# Reshaping a minibinder along a strand of TsaC

An isoleucine on an accessible β-strand marked the centre of this site on TsaC, a threonylcarbamoyl-AMP synthase from Epsilonproteobacteria. In the starting minibinder, a strand paired with its backbone while a helix rested against its side chain. All structures and binding changes described here were computed by a model that judged predicted interfaces, and none was measured.

Target sequence: MNPNLVYLVQTDTTVGFSSINDEKLSATKQRDKNQKNLKTVDSFNTLKEFTRIPKKYNKLVRNSKKSTFIYPNLSSFRVISKESHFFDFIKKFKILSSTSANKTKENFQYEYAINNSDVEVINNLGFFETTSSRIYKIGKNSLTRIR

Starting binder: GRPRRVRVPQEELQEIAALLRRAMRRPSRATLEYGDIDIVAERDPDLDGYWARLTRPGALPARVFVEAD

Modelled complex:
Amino acid sequence: MNPNLVYLVQTDTTVGFSSINDEKLSATKQRDKNQKNLKTVDSFNTLKEFTRIPKKYNKLVRNSKKSTFIYPNLSSFRVISKESHFFDFIKKFKILSSTSANKTKENFQYEYAINNSDVEVINNLGFFETTSSRIYKIGKNSLTRIR
Amino acid sequence: GRPRRVRVPQEELQEIAALLRRAMRRPSRATLEYGDIDIVAERDPDLDGYWARLTRPGALPARVFVEAD
């Protein structure tokens, strides 16, 4: 699998750009390379490989659904449910950086998305919008809902 | 101006995906046609799906990944 490809793929929330290469994904969105993108992961076990989950909230994170957690180092992660169609795509990668496939502050436009991706991922469902994830800021002794 | 990549409406992409899923049941590679589009596809050894390269006269190639059913 080429690590430098940007995939246009339906995620558990919306159609997005996903890549193994976080820096390339940031460049695609014209973001500062120091700004961290969301990481989508295939499981709680994978999540534990990439971030330290505060012990107080371990069960909460493990049992969460469609939730994004921002850790003290400002890295953010979302575990993709096995029931999501996106799980079938992400399971082989284990972890992918992810962002929405739209111009900042604009709705999804297919021409923009195709012009800024390397591979269009085709599934039976096509592209659609679903509900956004919940977002929490999580620390050793604090949990705050941001959205 | 410069040629653009092959563009296919979403309905036709779904038809191409269905053709690939049927053609790729056994072989690890196939060549297909859809109208004036030539398609070369290969099964991914790890992902459950097919890499497809779409070409059309006068356009740059497009790459798609078709997930299996």
């Amino acid at each position: 699998m080429n690590p430098n490809l940007v995939y246009l793929v339906q995620t558990d929330t919306t159609v997005g750009f996903s890549s193994i290469n976080d820096e390339k994904l940031s460049a695609t969105k014209q973001r500062d390379k120091n700004q961290k993108n969301l990481k989508t992961v295939d499981s709680f076990n994978t999540l534990k490989e990439f971030t330290r989950i505060p012990k107080k909230y371990n069960k909460l994170v493990r049992n969460s659904k469609k939730s994004t957690f921002i850790y003290p180092n400002l890295s953010s992660f979302r575990v993709i449910s096995k029931e999501s169609h996106f799980f079938d795509f992400i399971k082989k990668f284990k972890i992918l950086s992810s962002t929405s496939a739209n111009k900042t502050k604009e709705n999804f436009q297919y021409e923009y998305a195709i012009n800024n991706s390397d591979v269009e991922v085709i599934n039976n469902l096509g592209f659609f919008e679903t509900t956004s994830s919940r977002i929490y800021k999580i620390g050793k002794n604090s949990l705050t809902r941001i959205r | 101006g410069r040629p653009r990549r092959v563009r296919v409406p979403q309905e036709e992409l779904q038809e191409i995906a269905a053709l690939l899923r049927r053609a790729m049941r056994r072989p690890s590679r196939a060549t297909l046609e859809y109208g004036d589009i030539d398609i070369v596809a290969e099964r991914d050894p790890d992902l459950d799906g097919y890499w497809a390269r779409l070409t059309r006269p006068g356009a740059l190639p497009a790459r798609v990944f078709v997930e299996a059913d």

That isoleucine was target I122, met by the binder's strand 4 and helix 1. Strand 3 and nearby loops covered the flanks. Each variant was compared with the parent sequence, meaning the best design up to that point.

## Strand 4 and the neighbouring helix

The first mutation was E67→M in binder strand 4, where the glutamate had hydrogen-bonded to target H85, leaned on V121 and paired with the backbone of I122. The result was a predicted gain, and M67 entered the parent sequence. Methionine kept the backbone pairing and lay against target D88, F89, V121, I122 and N123, while binder F65 reached F89. A flexible, uncharged side chain probably suited this partly hydrophobic patch better than a carboxylate near acidic D88.

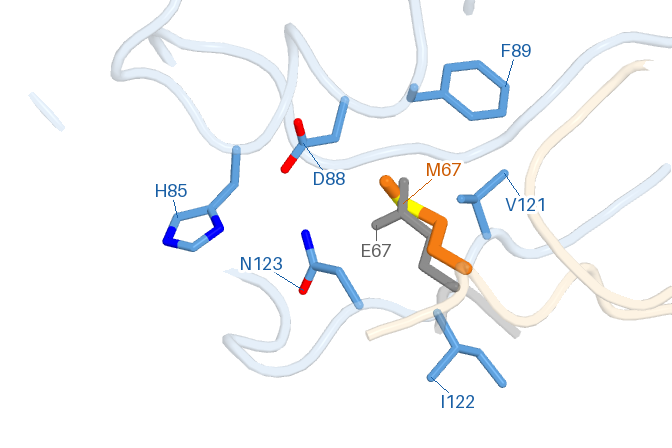
E67→M with the old side chain in gray, the new one in orange, and target H85, D88, F89, V121, I122 and N123 in blue. These views use one predicted model apiece and draw its polar contacts as dashes; the text follows the consensus of the predictions, so the two can differ.

In helix 1, R21→S shortened an arginine that only grazed target I122, N123 and N124. This variant underperformed in silico. Serine made no lasting contact with the target; elsewhere, binder F65 left F89 and the backbone of binder D46 gained a hydrogen bond to K92. The arginine's reach may have mattered more than its light contacts suggested.

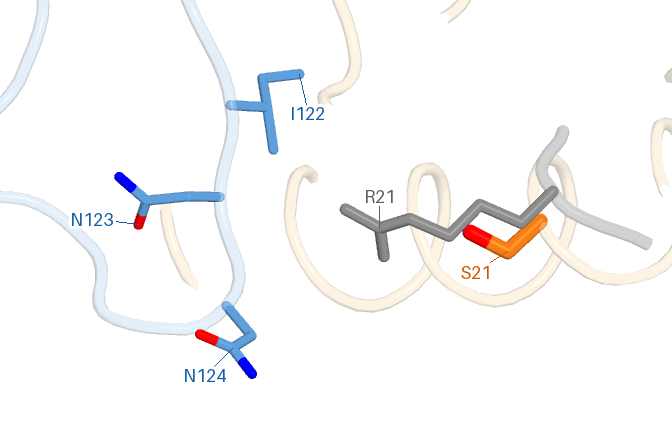
R21→S beside target I122, N123 and N124.

A17→Q enlarged a helix 1 alanine that just brushed target I122. The predicted loss was large. Glutamine reached target N124, but binder Q10 lost its hydrogen bond to E120, and binder R7 exchanged I114 and N115 for Y110. The added bulk plausibly shifted how the helix sat.

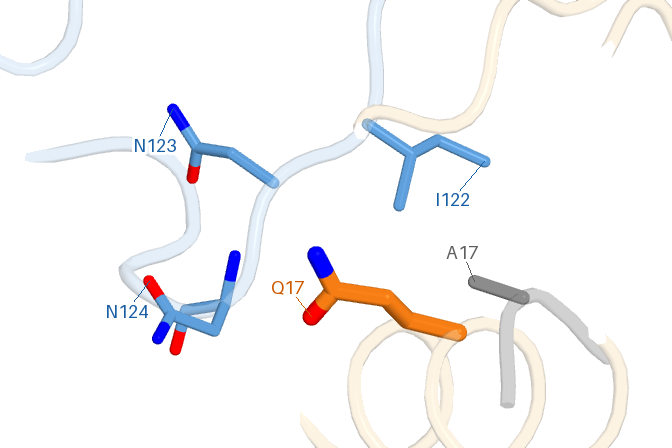
A17→Q near target I122, N123 and N124.

One turn earlier, L13→I altered a leucine resting on target I122. The mutation was predicted to be neutral and was not kept. Isoleucine rested on the same residue, suggesting that either branching pattern served at this size.

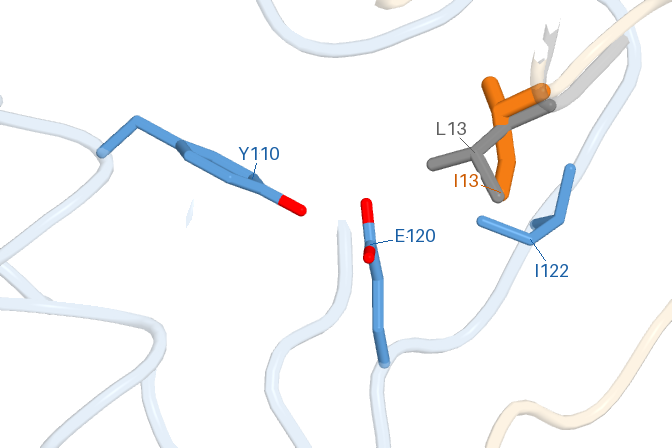
L13→I with target Y110, E120 and I122.

## The terminal loops and helix 1

R5→G removed a side chain in the binder's N-terminal loop that hydrogen-bonded to the backbone of target I114 and S117. The predicted effect was negative. Glycine held no stable contact, binder R4 lost its salt bridge to E111, and binder R63 lost its backbone pairing with E120. By donating hydrogen bonds to carbonyls near the end of a target helix, the arginine had probably anchored the loop.

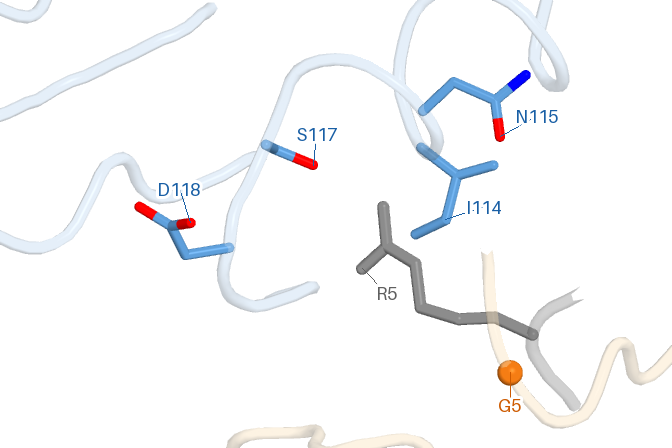
R5→G beside target I114, N115, S117 and D118.

Back in helix 1, R21→V put a β-branched residue in place of the arginine skimming target I122, N123 and N124. It was predicted to be deleterious. Valine did not engage the target, and binder M67 lost touch with N123, although binder D46 and D48 found polar contacts with K92 and K91, respectively. Like serine, valine presumably lacked the long polar reach useful here.

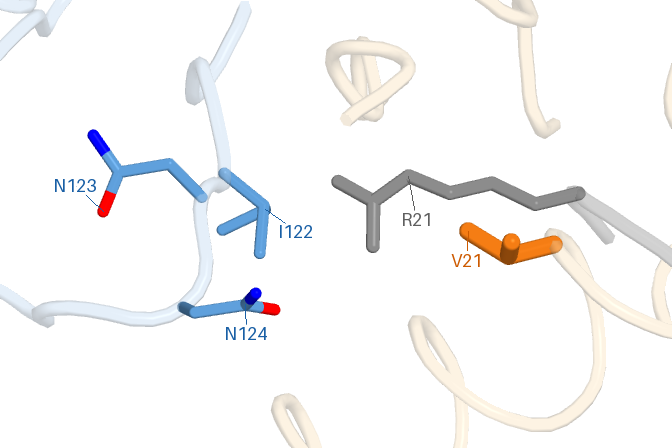
R21→V near target I122, N123 and N124.

R7→V replaced a loop arginine that formed a salt bridge with target E111, lay on I114 and hydrogen-bonded to N115. Predicted binding hardly moved, and R7 stayed. Valine retained only a glancing contact with I114. The arginine's polar interactions may have been worth little overall, as often happens where water competes for them.

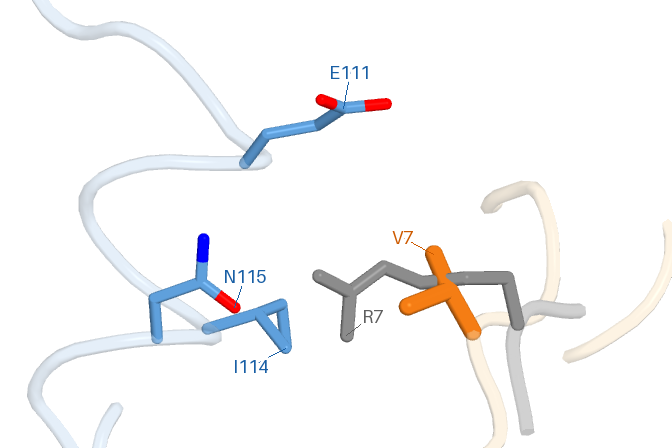
R7→V with target E111, I114 and N115.

At the binder's C-terminus, D69→N neutralized an aspartate that hydrogen-bonded to target N124. The variant outperformed the parent sequence in silico and replaced it, carrying both M67 and N69. Asparagine only skimmed target D88, N123 and N124, so new contacts did not explain the gain. Removing negative charge near D88 may have eased repulsion.

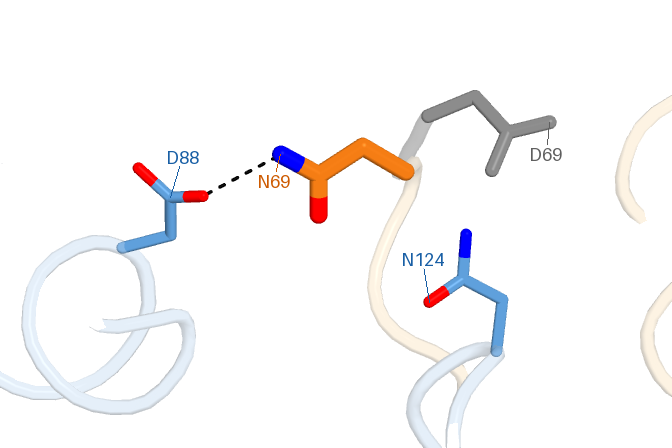
D69→N near target D88 and N124.

A17→M placed a long nonpolar side chain where the helix 1 alanine had lightly met target I122. It was predicted to be strongly deleterious. Methionine settled against I122, but the links from binder R4 to E111, Q10 to E120 and Q14 to the N123 backbone disappeared. Together with the glutamine variant, this pointed to limited room at position 17, regardless of polarity.

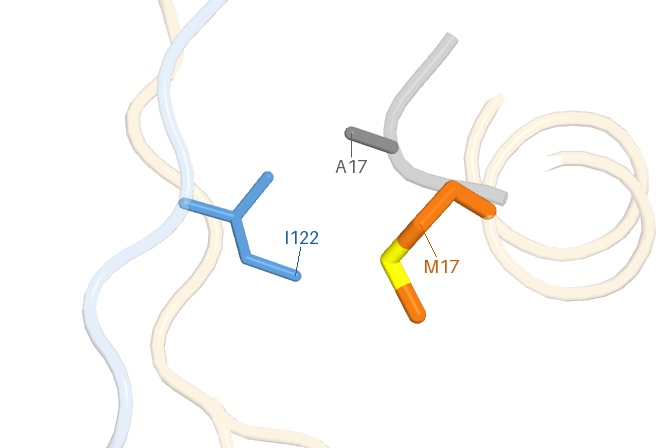
A17→M beside target I122.

With R7→I, the loop again gave up the arginine that engaged target E111, I114 and N115. The predicted effect was negligible, leaving the parent sequence unchanged. Isoleucine lay against E111 and I114, while binder V8 and Q10 picked up contacts with Y110. As with valine, the salt bridge appeared dispensable.

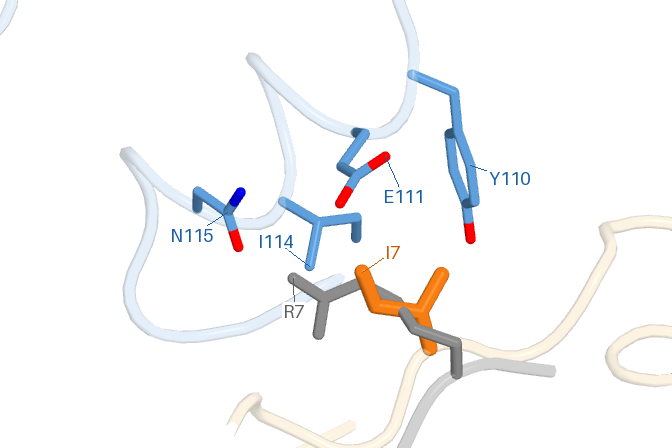
R7→I with target Y110, E111, I114 and N115.

R21→Y introduced an aromatic ring where the helix 1 arginine had loosely bordered target I122, N123 and N124. A large predicted loss followed. Tyrosine found no steady partner, and the side chain of binder M67 came away from I122. Size alone evidently could not replace arginine, whose flexibility or positive charge may have been what counted.

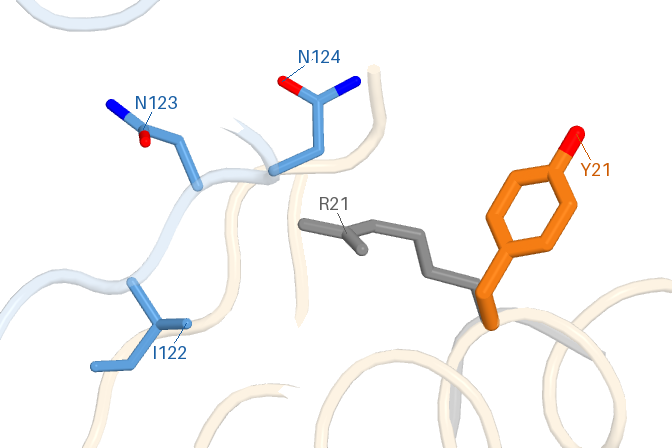
R21→Y near target I122, N123 and N124.

## The paired strands

On binder strand 4, V64→K changed a valine lying against target E120. The mutation was predicted to be neutral and was set aside. Lysine formed a salt bridge with E120 and touched I122, while binder R4 lost its bridge to E111. The new ion pair may simply have offset the lost one.

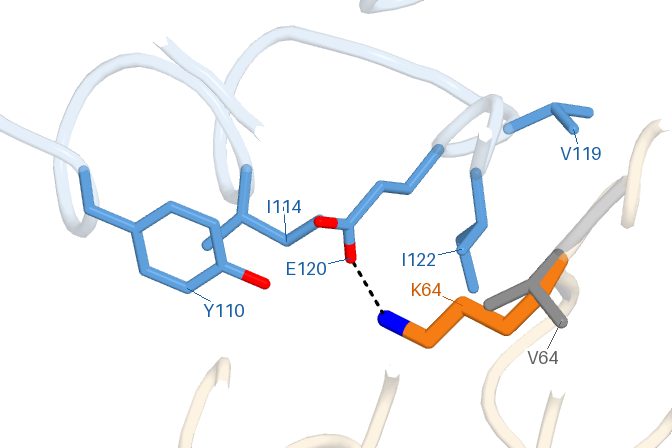
V64→K with target Y110, I114, V119, E120 and I122.

M67→E restored the original glutamate, now alongside N69, in place of the methionine spanning target D88, F89, V121, I122 and N123. The variant underperformed by a wide margin in silico. Glutamate preserved the backbone pairing and contact with V121 and N123, but no longer packed against D88, F89 or I122. This supported the inference that the patch preferred a nonpolar side chain.

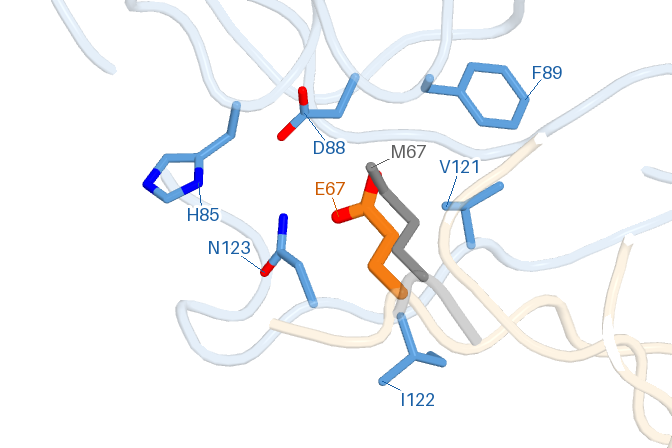
M67→E among target H85, D88, F89, V121, I122 and N123.

F65→H swapped the ring of a strand 4 residue that sat on target V121 and paired with the backbones of E120 and I122. This brought a predicted loss. Histidine kept those interactions, and binder D46, D48 and W51 even gained others, so the contacts offered no clear explanation. Burying a smaller, more polar ring beside V121 was perhaps less favorable.

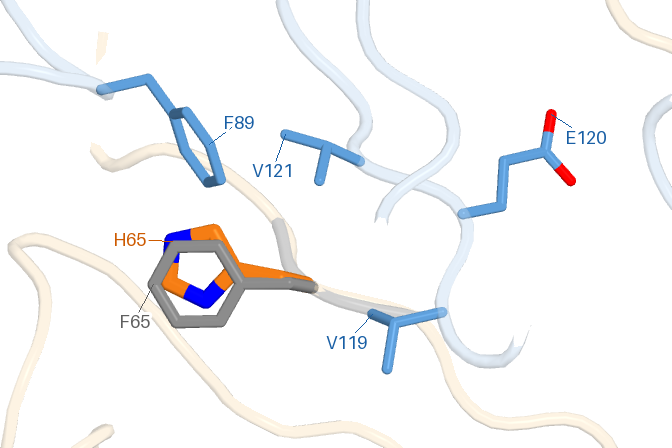
F65→H beside target F89, V119, E120 and V121.

## Around the sheet and its flanks

In the loop before binder strand 3, D46→G removed the side chain of a residue whose backbone hydrogen-bonded to target K92. There was no clear predicted gain or loss, and D46 remained. Glycine made only faint contact with K92, suggesting that neither the bond nor the carboxylate contributed much.

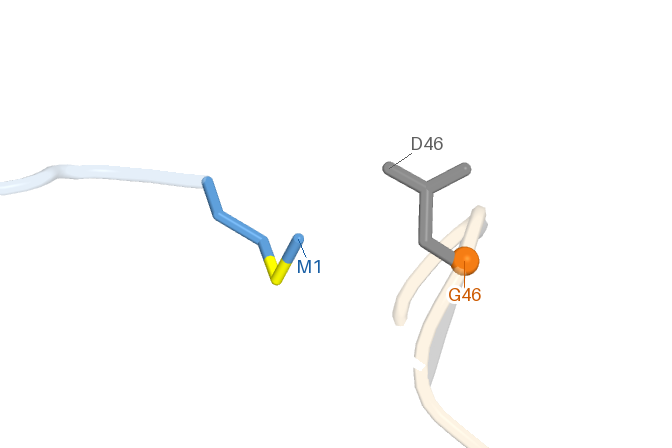
D46→G near target M1.

L13→F enlarged the helix 1 leucine, which in this parent sequence lightly touched target Y110, E120 and I122. The predicted effect was strongly negative. Phenylalanine pressed against E120 and I122, so closer contact did not mean a better design. Since isoleucine had been tolerated, the ring was probably too bulky or rigid for the space.

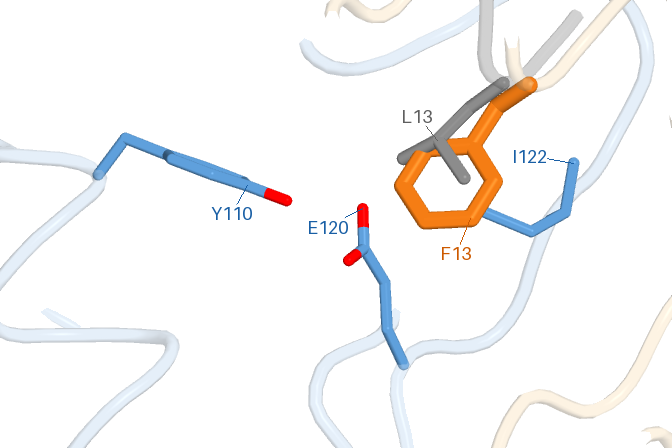
L13→F with target Y110, E120 and I122.

M67→K brought a positive charge to strand 4, where methionine contacted target D88, F89, V121, I122 and N123. It produced a large predicted loss. Lysine kept the strand contacts and hydrogen-bonded to the backbone of target H85, but gave up D88 and F89 and formed no salt bridge. With both charges disfavored, nonpolar contact around F89 seemed the likeliest source of methionine's advantage.

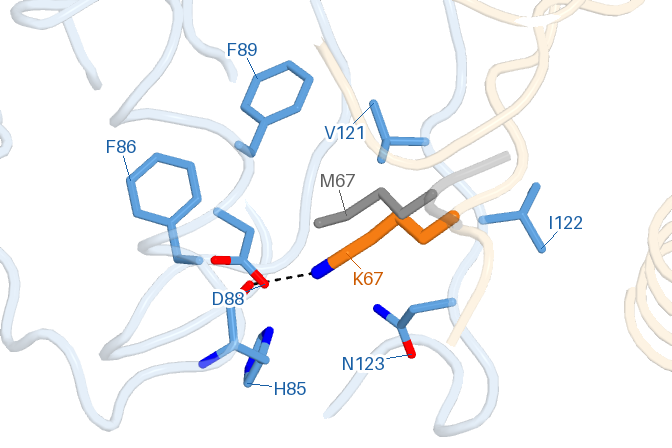
M67→K among target H85, F86, D88, F89, V121, I122 and N123.

On binder strand 3, W51→F trimmed a tryptophan resting on target Y7 and V119. The mutation was predicted to be beneficial and joined the parent sequence. Phenylalanine held both contacts and added target L5; binder D46 gained a hydrogen bond to the M1 backbone, while binder M67 lost its packing against I122. The smaller ring probably fitted this hydrophobic patch more comfortably.

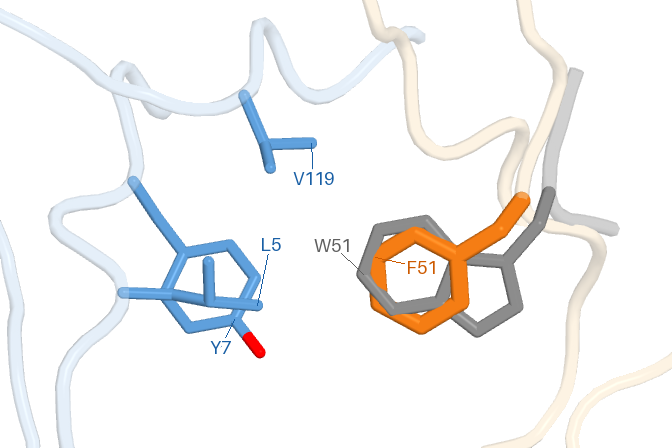
W51→F beside target L5, Y7 and V119.

## The whole interface

The best design combined E67→M, D69→N and W51→F. It far outperformed the starting binder in silico, and its interface was predicted with confidence.

Final binder: GRPRRVRVPQEELQEIAALLRRAMRRPSRATLEYGDIDIVAERDPDLDGYFARLTRPGALPARVFVMAN

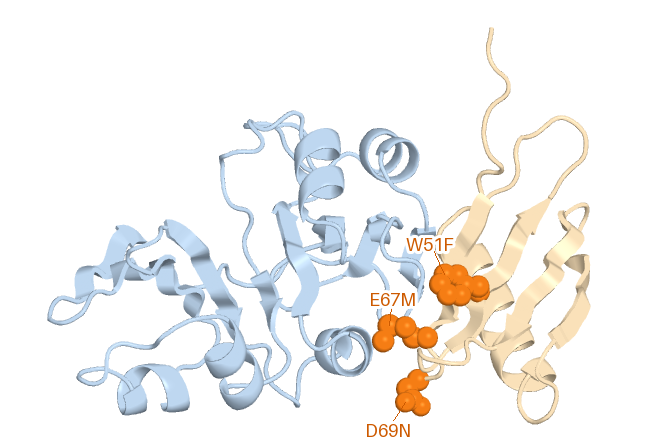
The final complex, with the target in pale blue, the binder in pale orange, and the changed side chains M67, N69 and F51 as orange spheres.

The predictions favored a binder whose strand 4 paired with the backbone of target E120 and I122 through positions 63, 65 and 67, with nonpolar side chains around that pairing. Methionine suited position 67, beside target F89 and V121, where either charge was costly. Phenylalanine was preferred to histidine at 65, and to tryptophan at 51, which faced target L5, Y7 and V119. Near target D88, neutral asparagine at binder position 69 did better than aspartate.

Over target I122, the predictions favored a close-fitting helix, with a medium aliphatic residue at 13 and a small one at 17. Arginine was worth keeping at 5, where it bonded to the target backbone, and at 21, near target N124, whereas positions 7, 46 and 64 tolerated the substitutions tried. The changes to avoid were extra bulk at 13 or 17, charge at 67, a polar ring at 65, and removal of the arginine at 5 or 21.